# Tuning a nanobody against a DUF5655 protein

The starting design is a 112-residue nanobody modelled against a DUF5655 domain-containing protein from *Sphaerisporangium*. Every structure and outcome here is computed, and none has been tested experimentally.

Target: MTGSISPDRQEGGGKADMAVTSDVVSQSTAAYYGTLLGGLNDGLRKHGIRGLVVRVIRLRLLFDDLGIPGYVSPELEVRGADNRLRATVTIVTGKSEPAYCVRPAGDAPQFLFPVEEGREALAYLVGTARDWQAAR

Starting design: EVQLVESGGGLVQAGGSLRLSCVASGITISTNNIAWYRQPPGNERDWVATIFRKRTGYADSVKGRFTVSRDNAKNTLYLQMNSLEPEDTATYYCWDYTNGIWGQGTLVTVSS

Predicted structure:
Amino acid sequence: MTGSISPDRQEGGGKADMAVTSDVVSQSTAAYYGTLLGGLNDGLRKHGIRGLVVRVIRLRLLFDDLGIPGYVSPELEVRGADNRLRATVTIVTGKSEPAYCVRPAGDAPQFLFPVEEGREALAYLVGTARDWQAAR
Amino acid sequence: EVQLVESGGGLVQAGGSLRLSCVASGITISTNNIAWYRQPPGNERDWVATIFRKRTGYADSVKGRFTVSRDNAKNTLYLQMNSLEPEDTATYYCWDYTNGIWGQGTLVTVSS
Repeated sequence: MTGSISPDRQEGGGKADMAVTSDVVSQSTAAYYGTLLGGLNDGLRKHGIRGLVVRVIRLRLLFDDLGIPGYVSPELEVRGADNRLRATVTIVTGKSEPAYCVRPAGDAPQFLFPVEEGREALAYLVGTARDWQAAR
Repeated sequence: EVQLVESGGGLVQAGGSLRLSCVASGITISTNNIAWYRQPPGNERDWVATIFRKRTGYADSVKGRFTVSRDNAKNTLYLQMNSLEPEDTATYYCWDYTNGIWGQGTLVTVSS
């Protein structure tokens, strides 16, 4: 059935490759989301914050056809000067419009920002991704 | 001078309520990423709640019982704590992620 995760997942199978049973999107959707994350990353760069837009293409043999890749939704990794992961950002689409889903690595909460509120998402990232979380 | 000053702590019986205040001076907190943390006796500081502009987030242990809010006219952050339990006993701090500033803390003791 059209289950969310479990159909292709084997218990105890592939230790490292089991990380992704996430949403596969169309190539055009992945490209669009990558563009959105790229714009956010440009803002981070202007604040001296390192970001990397990660794009994943899953090559899965369902019918011996290597020409049908699965595009995983891209992810923006935000890293401090020490190369530690400070936050991740994905795009989620709810029922209406896409939104930045900002997930800080530390204690700060995850928030959603509609894509037209990119300045808000950036401000949250800048305030959260700085090393000030370790103050004192 | 930039500082955050917490108040409103005290002794309260289990099941009771308390409202903490964090007054900011020298900075404006209306748009800041700011949070409540707590440090139980002999333990590390734990995150409690965050407010960023119109967004709020809560630790699982306090969801449904605690509410964070802000009064921009008074430049003050609040933490309304309801249904208090002895494990809520801690020194409560406000933390401004945007400026990297801790308050001095206010002690909350919940007796059984």

Numbering is sequential along each chain, not by antibody convention. In the binder's CDR2, F52 nestles against target F113, A123 and Y124, while R53 forms a salt bridge with target E120. Binder R55 lies across target F111 and F113, hydrogen-bonds to the L112 backbone and pairs with E117.

Binder Y37, W47 and T50 cover the target's D107–P109 loop. Elsewhere, binder N33, W95, Y97 and W102 meet target Y124, W132, A108 and R136, respectively. Each variant is built from, and compared with, the best design so far, called the incumbent.

## 1. Y97R+T98N

In variant Y97R+T98N, predicted binding is enhanced. Binder residue 97 leaves target A108 for G127 and gains a backbone hydrogen bond to target W132, while binder Y37 bonds to the target's D107 backbone. Binder residue 98 still only grazes the surface. The added bonds may explain the gain, and both substitutions carry forward.

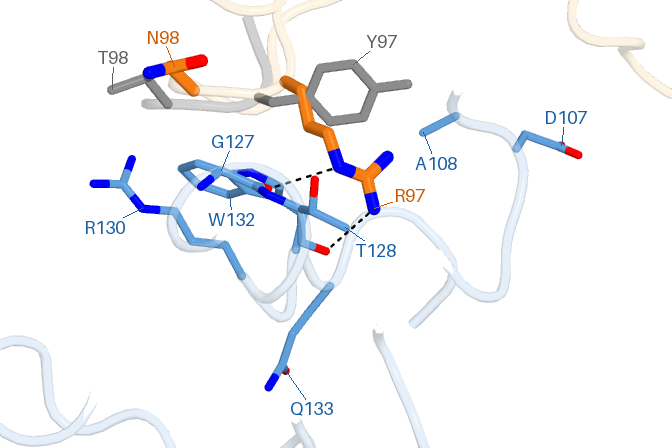
Y97R+T98N near target D107, A108, G127 and W132, with old side chains gray, new ones orange and target residues blue. These views use one predicted model apiece and draw its polar contacts as dashes; the text goes by what most predictions agree on, which may be fewer bonds.

## 2. R53N+G100A

For R53N+G100A, computed affinity is sharply down. Neutral asparagine hydrogen-bonds to target E120 but cannot reproduce arginine's salt bridge. Binder A100 makes only glancing contacts, and binder R97 loses its backbone bond to target W132. Either loss could matter.

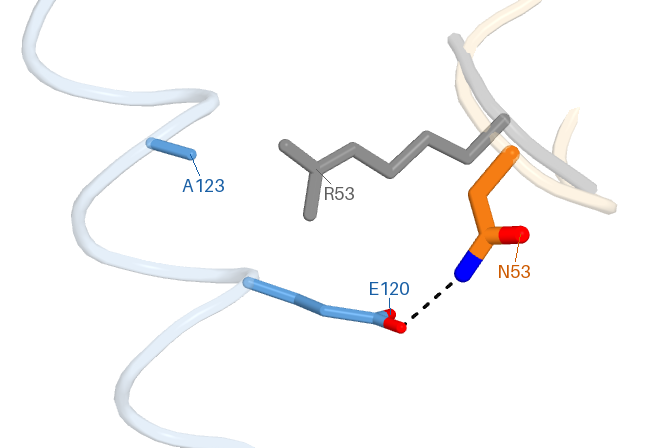
R53N beside target E120 and A123.

## 3. F52R+R55S

F52R+R55S yields a binder expected to grip far less firmly than the incumbent. No reliable pose emerges. Plausibly, arginine suits the hydrophobic patch around target F113 poorly, while serine is too short to span target F111 and F113.

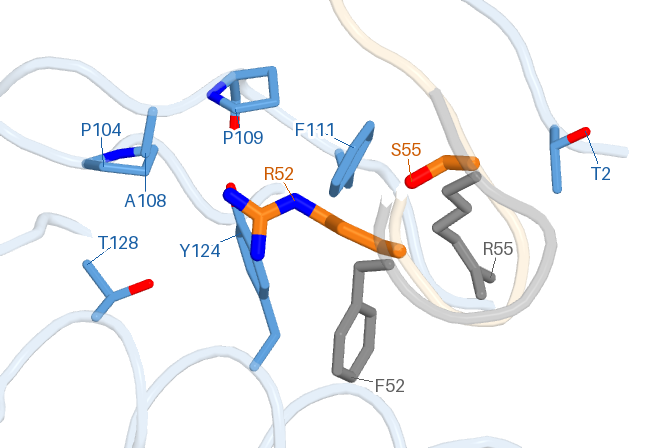
F52R+R55S, laid onto the earlier pose, with target P109, F111 and Y124.

## 4. F52V+R97H

Against the incumbent, F52V+R97H is predicted to make a much poorer binder. Its placement is uncertain. Valine remains hydrophobic but may lack phenylalanine's reach toward target F113 and Y124, and histidine may also disturb the contact with target G127.

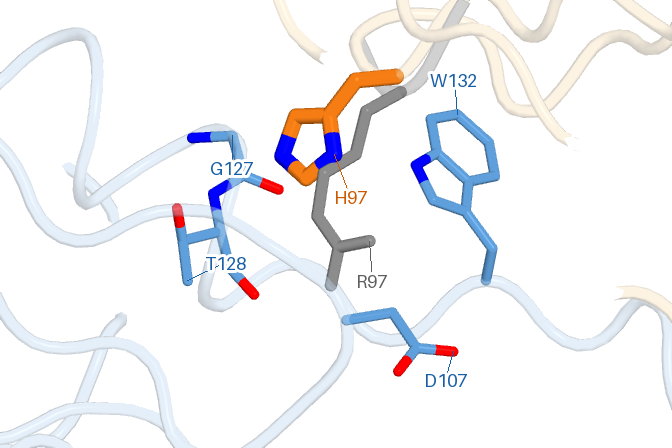
R97H, superimposed on the earlier pose, near target G127, T128 and W132.

## 5. N33L+R55M

Swap in N33L+R55M and modelled binding ends up far weaker, with no dependable pose. Leucine replaces a polar CDR1 side chain beside target Y124. Methionine retains much of arginine's length but cannot pair with target E117. Their effects cannot be separated.

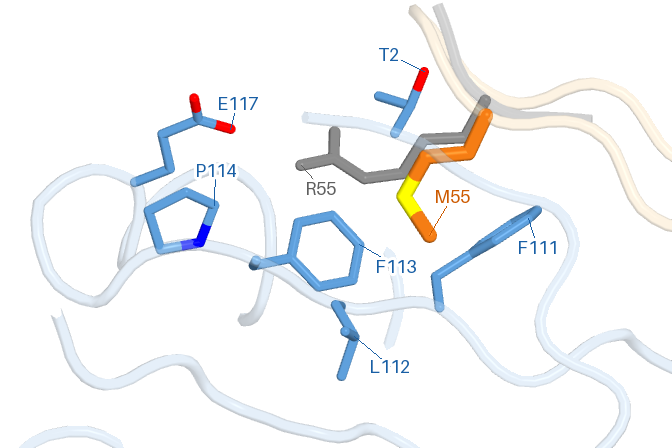
R55M, laid onto the earlier pose, with target F111, F113 and E117.

## 6. T56L+R97D

In variant T56L+R97D, predicted binding is greatly diminished. Binder residue 56 still only brushes target F111. Aspartate hydrogen-bonds to target T128, and binder W47 gains contact with target A108, but the bonds to target W132 and D107 disappear, apparently a poor exchange.

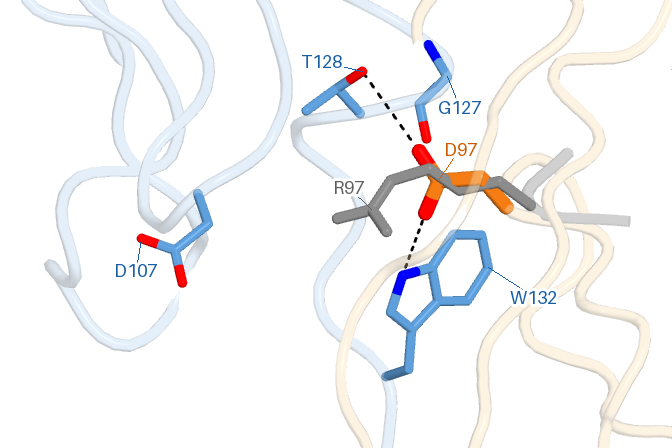
R97D among target D107, G127, T128 and W132.

## 7. T56E+G100S

For T56E+G100S, computed affinity falls steeply. Both new side chains remain peripheral. Binder W95 and R97 now engage target D131, the latter through a salt bridge, while the hydrogen bonds to target D107 and W132 vanish. Both variants replacing binder G100 lose the W132 bond, so glycine may support the shape of CDR3.

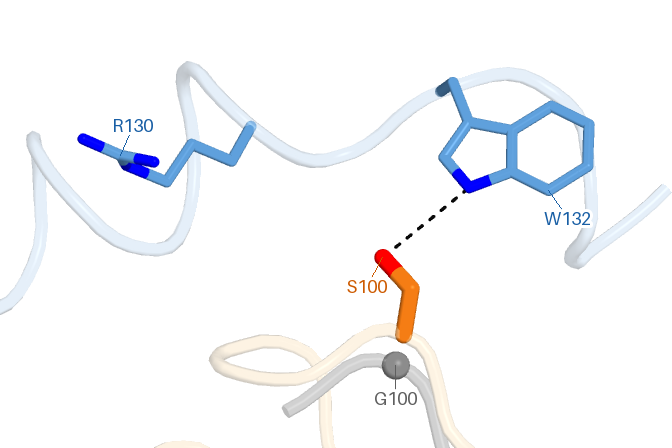
G100S beside target R130 and W132.

## 8. F52L+N99F

F52L+N99F yields a binder predicted to hold the target much less firmly. Its pose is unresolved. Leucine removes the aromatic ring facing target F113 and Y124, a plausible cost, while phenylalanine adds bulk where binder N99 only skimmed target W132.

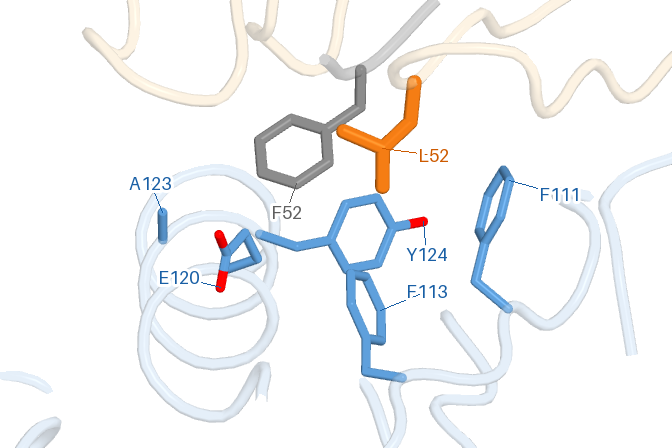
F52L with target F113, A123 and Y124.

## 9. R55H+N98D

R55H+N98D is predicted to leave binding about unchanged, so the incumbent stays. Histidine still rests against target F111 and F113 but loses the bonds to L112 and E117. Binder K54 takes over the salt bridge to target E117, perhaps compensating, while binder D98 remains marginal. Arginine is therefore replaceable at binder position 55, at least in this combination.

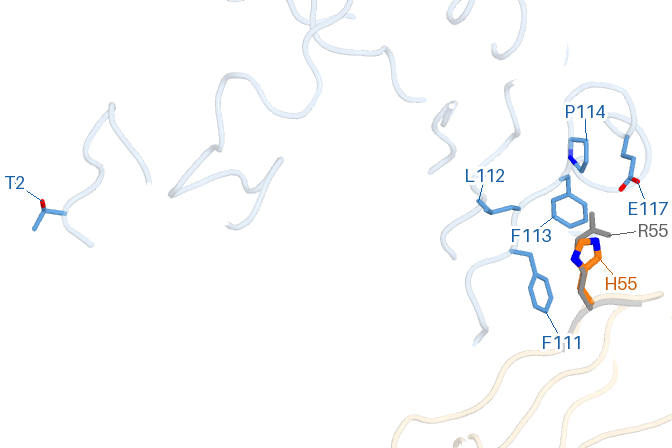
R55H with target F111, L112, F113 and E117.

## 10. F52I+R55I

Swap in F52I+R55I and expected binding becomes far weaker. No convincing pose results. Both positions originally touch target F113, and branched isoleucines probably fit its surroundings less well than a flat ring and a long, flexible arginine.

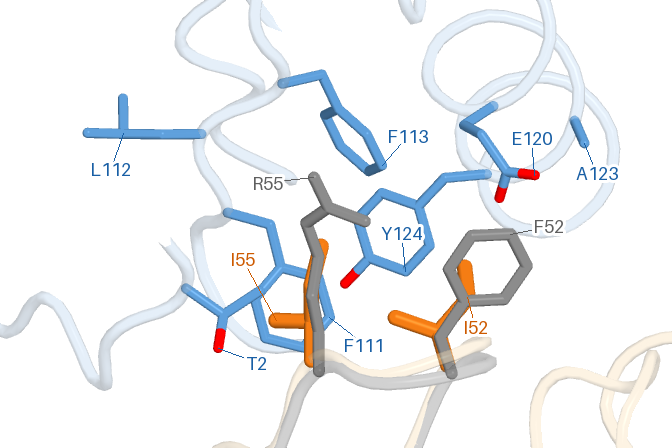
F52I+R55I, superimposed on the earlier pose, near target F111, F113 and Y124.

## 11. K54R+R55Y

In variant K54R+R55Y, predicted binding is greatly reduced, and the pose is uncertain. Binder K54 has no stable target contact in the incumbent, and arginine preserves its charge. Tyrosine may be too bulky beside target F111 and F113, where the smaller histidine fits, but neither substitution is isolated.

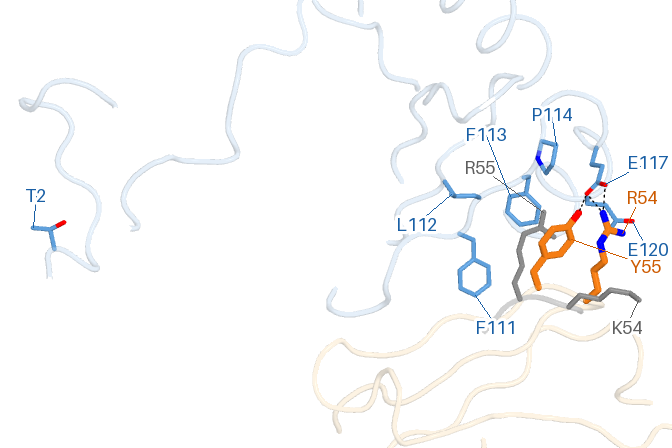
K54R+R55Y near target F111, F113 and E117.

## 12. N33T+R97Y

For N33T+R97Y, computed affinity is up, making this variant the incumbent. Threonine keeps contact with target Y124 and adds T128. The restored tyrosine touches target A108 and T128, hydrogen-bonds to the A108 backbone and retains the backbone bond to W132. Binder Y37 now bonds to target D107's side chain instead of its backbone. Closer packing around target T128 may underlie the gain.

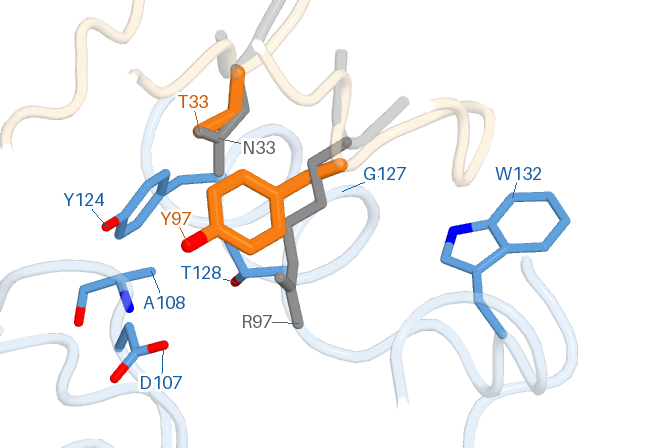
N33T+R97Y with target A108, Y124, T128 and W132.

## 13. T50R+F52Y

T50R+F52Y yields a binder expected to grip far more loosely than the new incumbent. No trustworthy pose is found. Arginine may crowd target P109 where compact threonine fits, while tyrosine brings a hydroxyl to a largely hydrophobic patch.

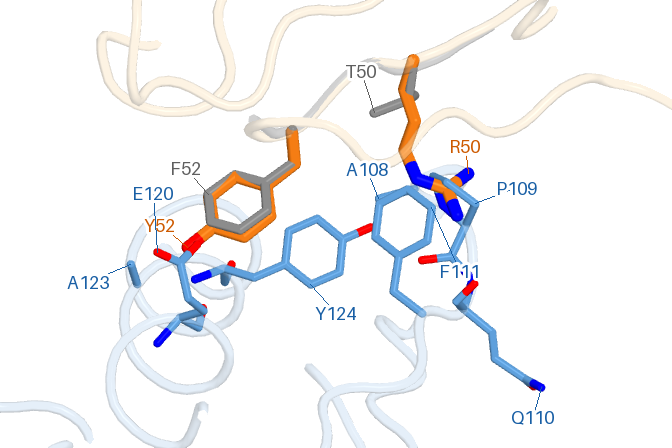
T50R+F52Y, laid onto the earlier pose, near target P109, A123 and Y124.

## 14. F52L+N98D

Against the incumbent, F52L+N98D is predicted to bind much more poorly, with no settled pose. Because N98D is tolerated in variant 9, suspicion falls on losing the ring against target F113 and Y124, although the backgrounds differ.

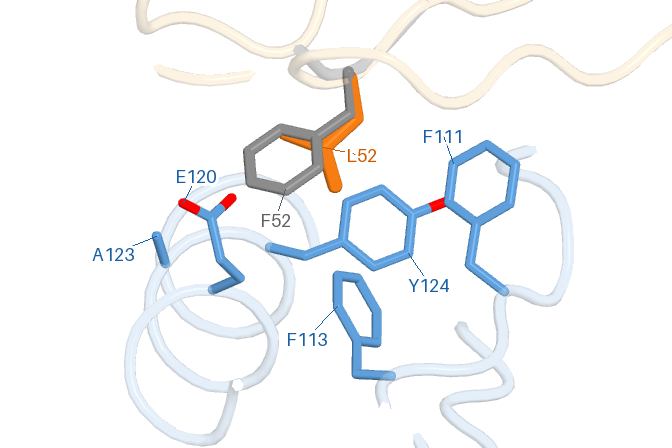
F52L, superimposed on the earlier pose, with target F113, A123 and Y124.

## 15. T56R+Y97L

Swap in T56R+Y97L and modelled binding ends up far weaker. Binder R56, like the threonine before it, scarcely reaches target F111. Leucine meets target D131 but gives up tyrosine's contacts with A108, T128 and W132, the likelier source of the decline.

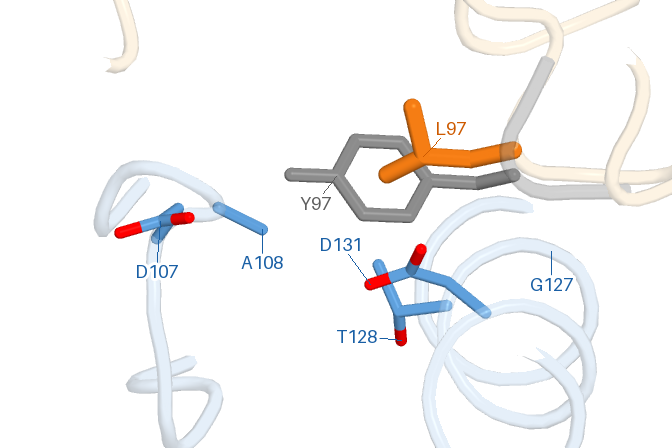
Y97L near target A108, T128 and D131.

## 16. F52Y+R53N

In variant F52Y+R53N, predicted binding is greatly diminished. Tyrosine stays against target F113 and Y124 and hydrogen-bonds to the E120 backbone, but leaves A123. Asparagine only grazes target E120. The new hydrogen bond seemingly cannot offset the lost salt bridge and altered packing.

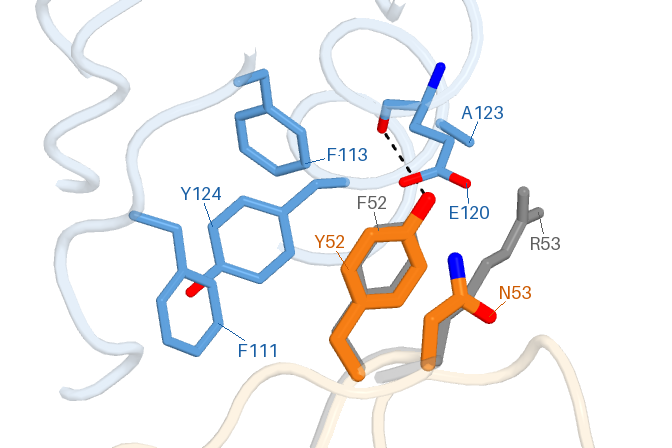
F52Y+R53N with target F113, E120, A123 and Y124.

## The resulting design

Variant 12 is the best overall: EVQLVESGGGLVQAGGSLRLSCVASGITISTNTIAWYRQPPGNERDWVATIFRKRTGYADSVKGRFTVSRDNAKNTLYLQMNSLEPEDTATYYCWDYNNGIWGQGTLVTVSS

Because binder position 97 returns to tyrosine, the net change is N33T+T98N. The modelled interface is confident, and predicted binding is far better than at the start, though neither substitution is tested alone. Binder N98's light contacts do not explain any contribution it makes.

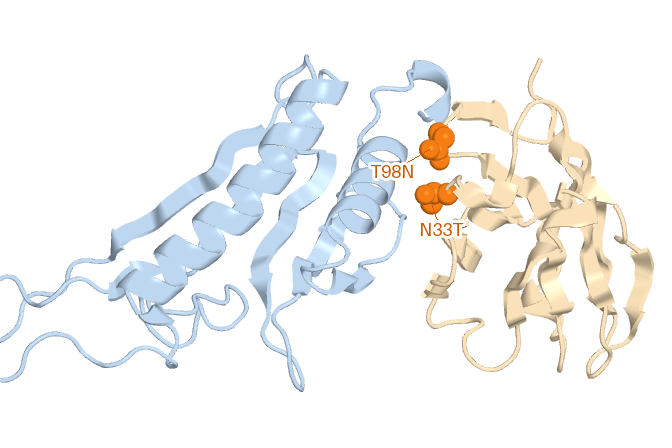
The final complex, with the target pale blue, the binder pale orange and the N33T+T98N side chains as orange spheres.

## What this target wants

The predictions favor a CDR2 with phenylalanine at 52 against target F113, A123 and Y124, and arginine at 53 paired with target E120. Binder position 55 should cover target F111 and F113. Arginine does so while pairing with target E117, and histidine appears acceptable when binder K54 supplies the charge.

They also favor binder T33 and Y97 together around target T128, with the tyrosine linking target A108 and W132, and binder N98 alongside. Aromatic Y37 and W47 and compact T50 on the binder complete the fit along the target's D107–P109 loop.

Every variant replacing binder F52, R53, T56 or G100 fares far worse computationally, so these are best retained, although paired substitutions leave individual blame uncertain. The predictions also discourage trading established hydrogen bonds to target D107 and W132 for new contacts nearby.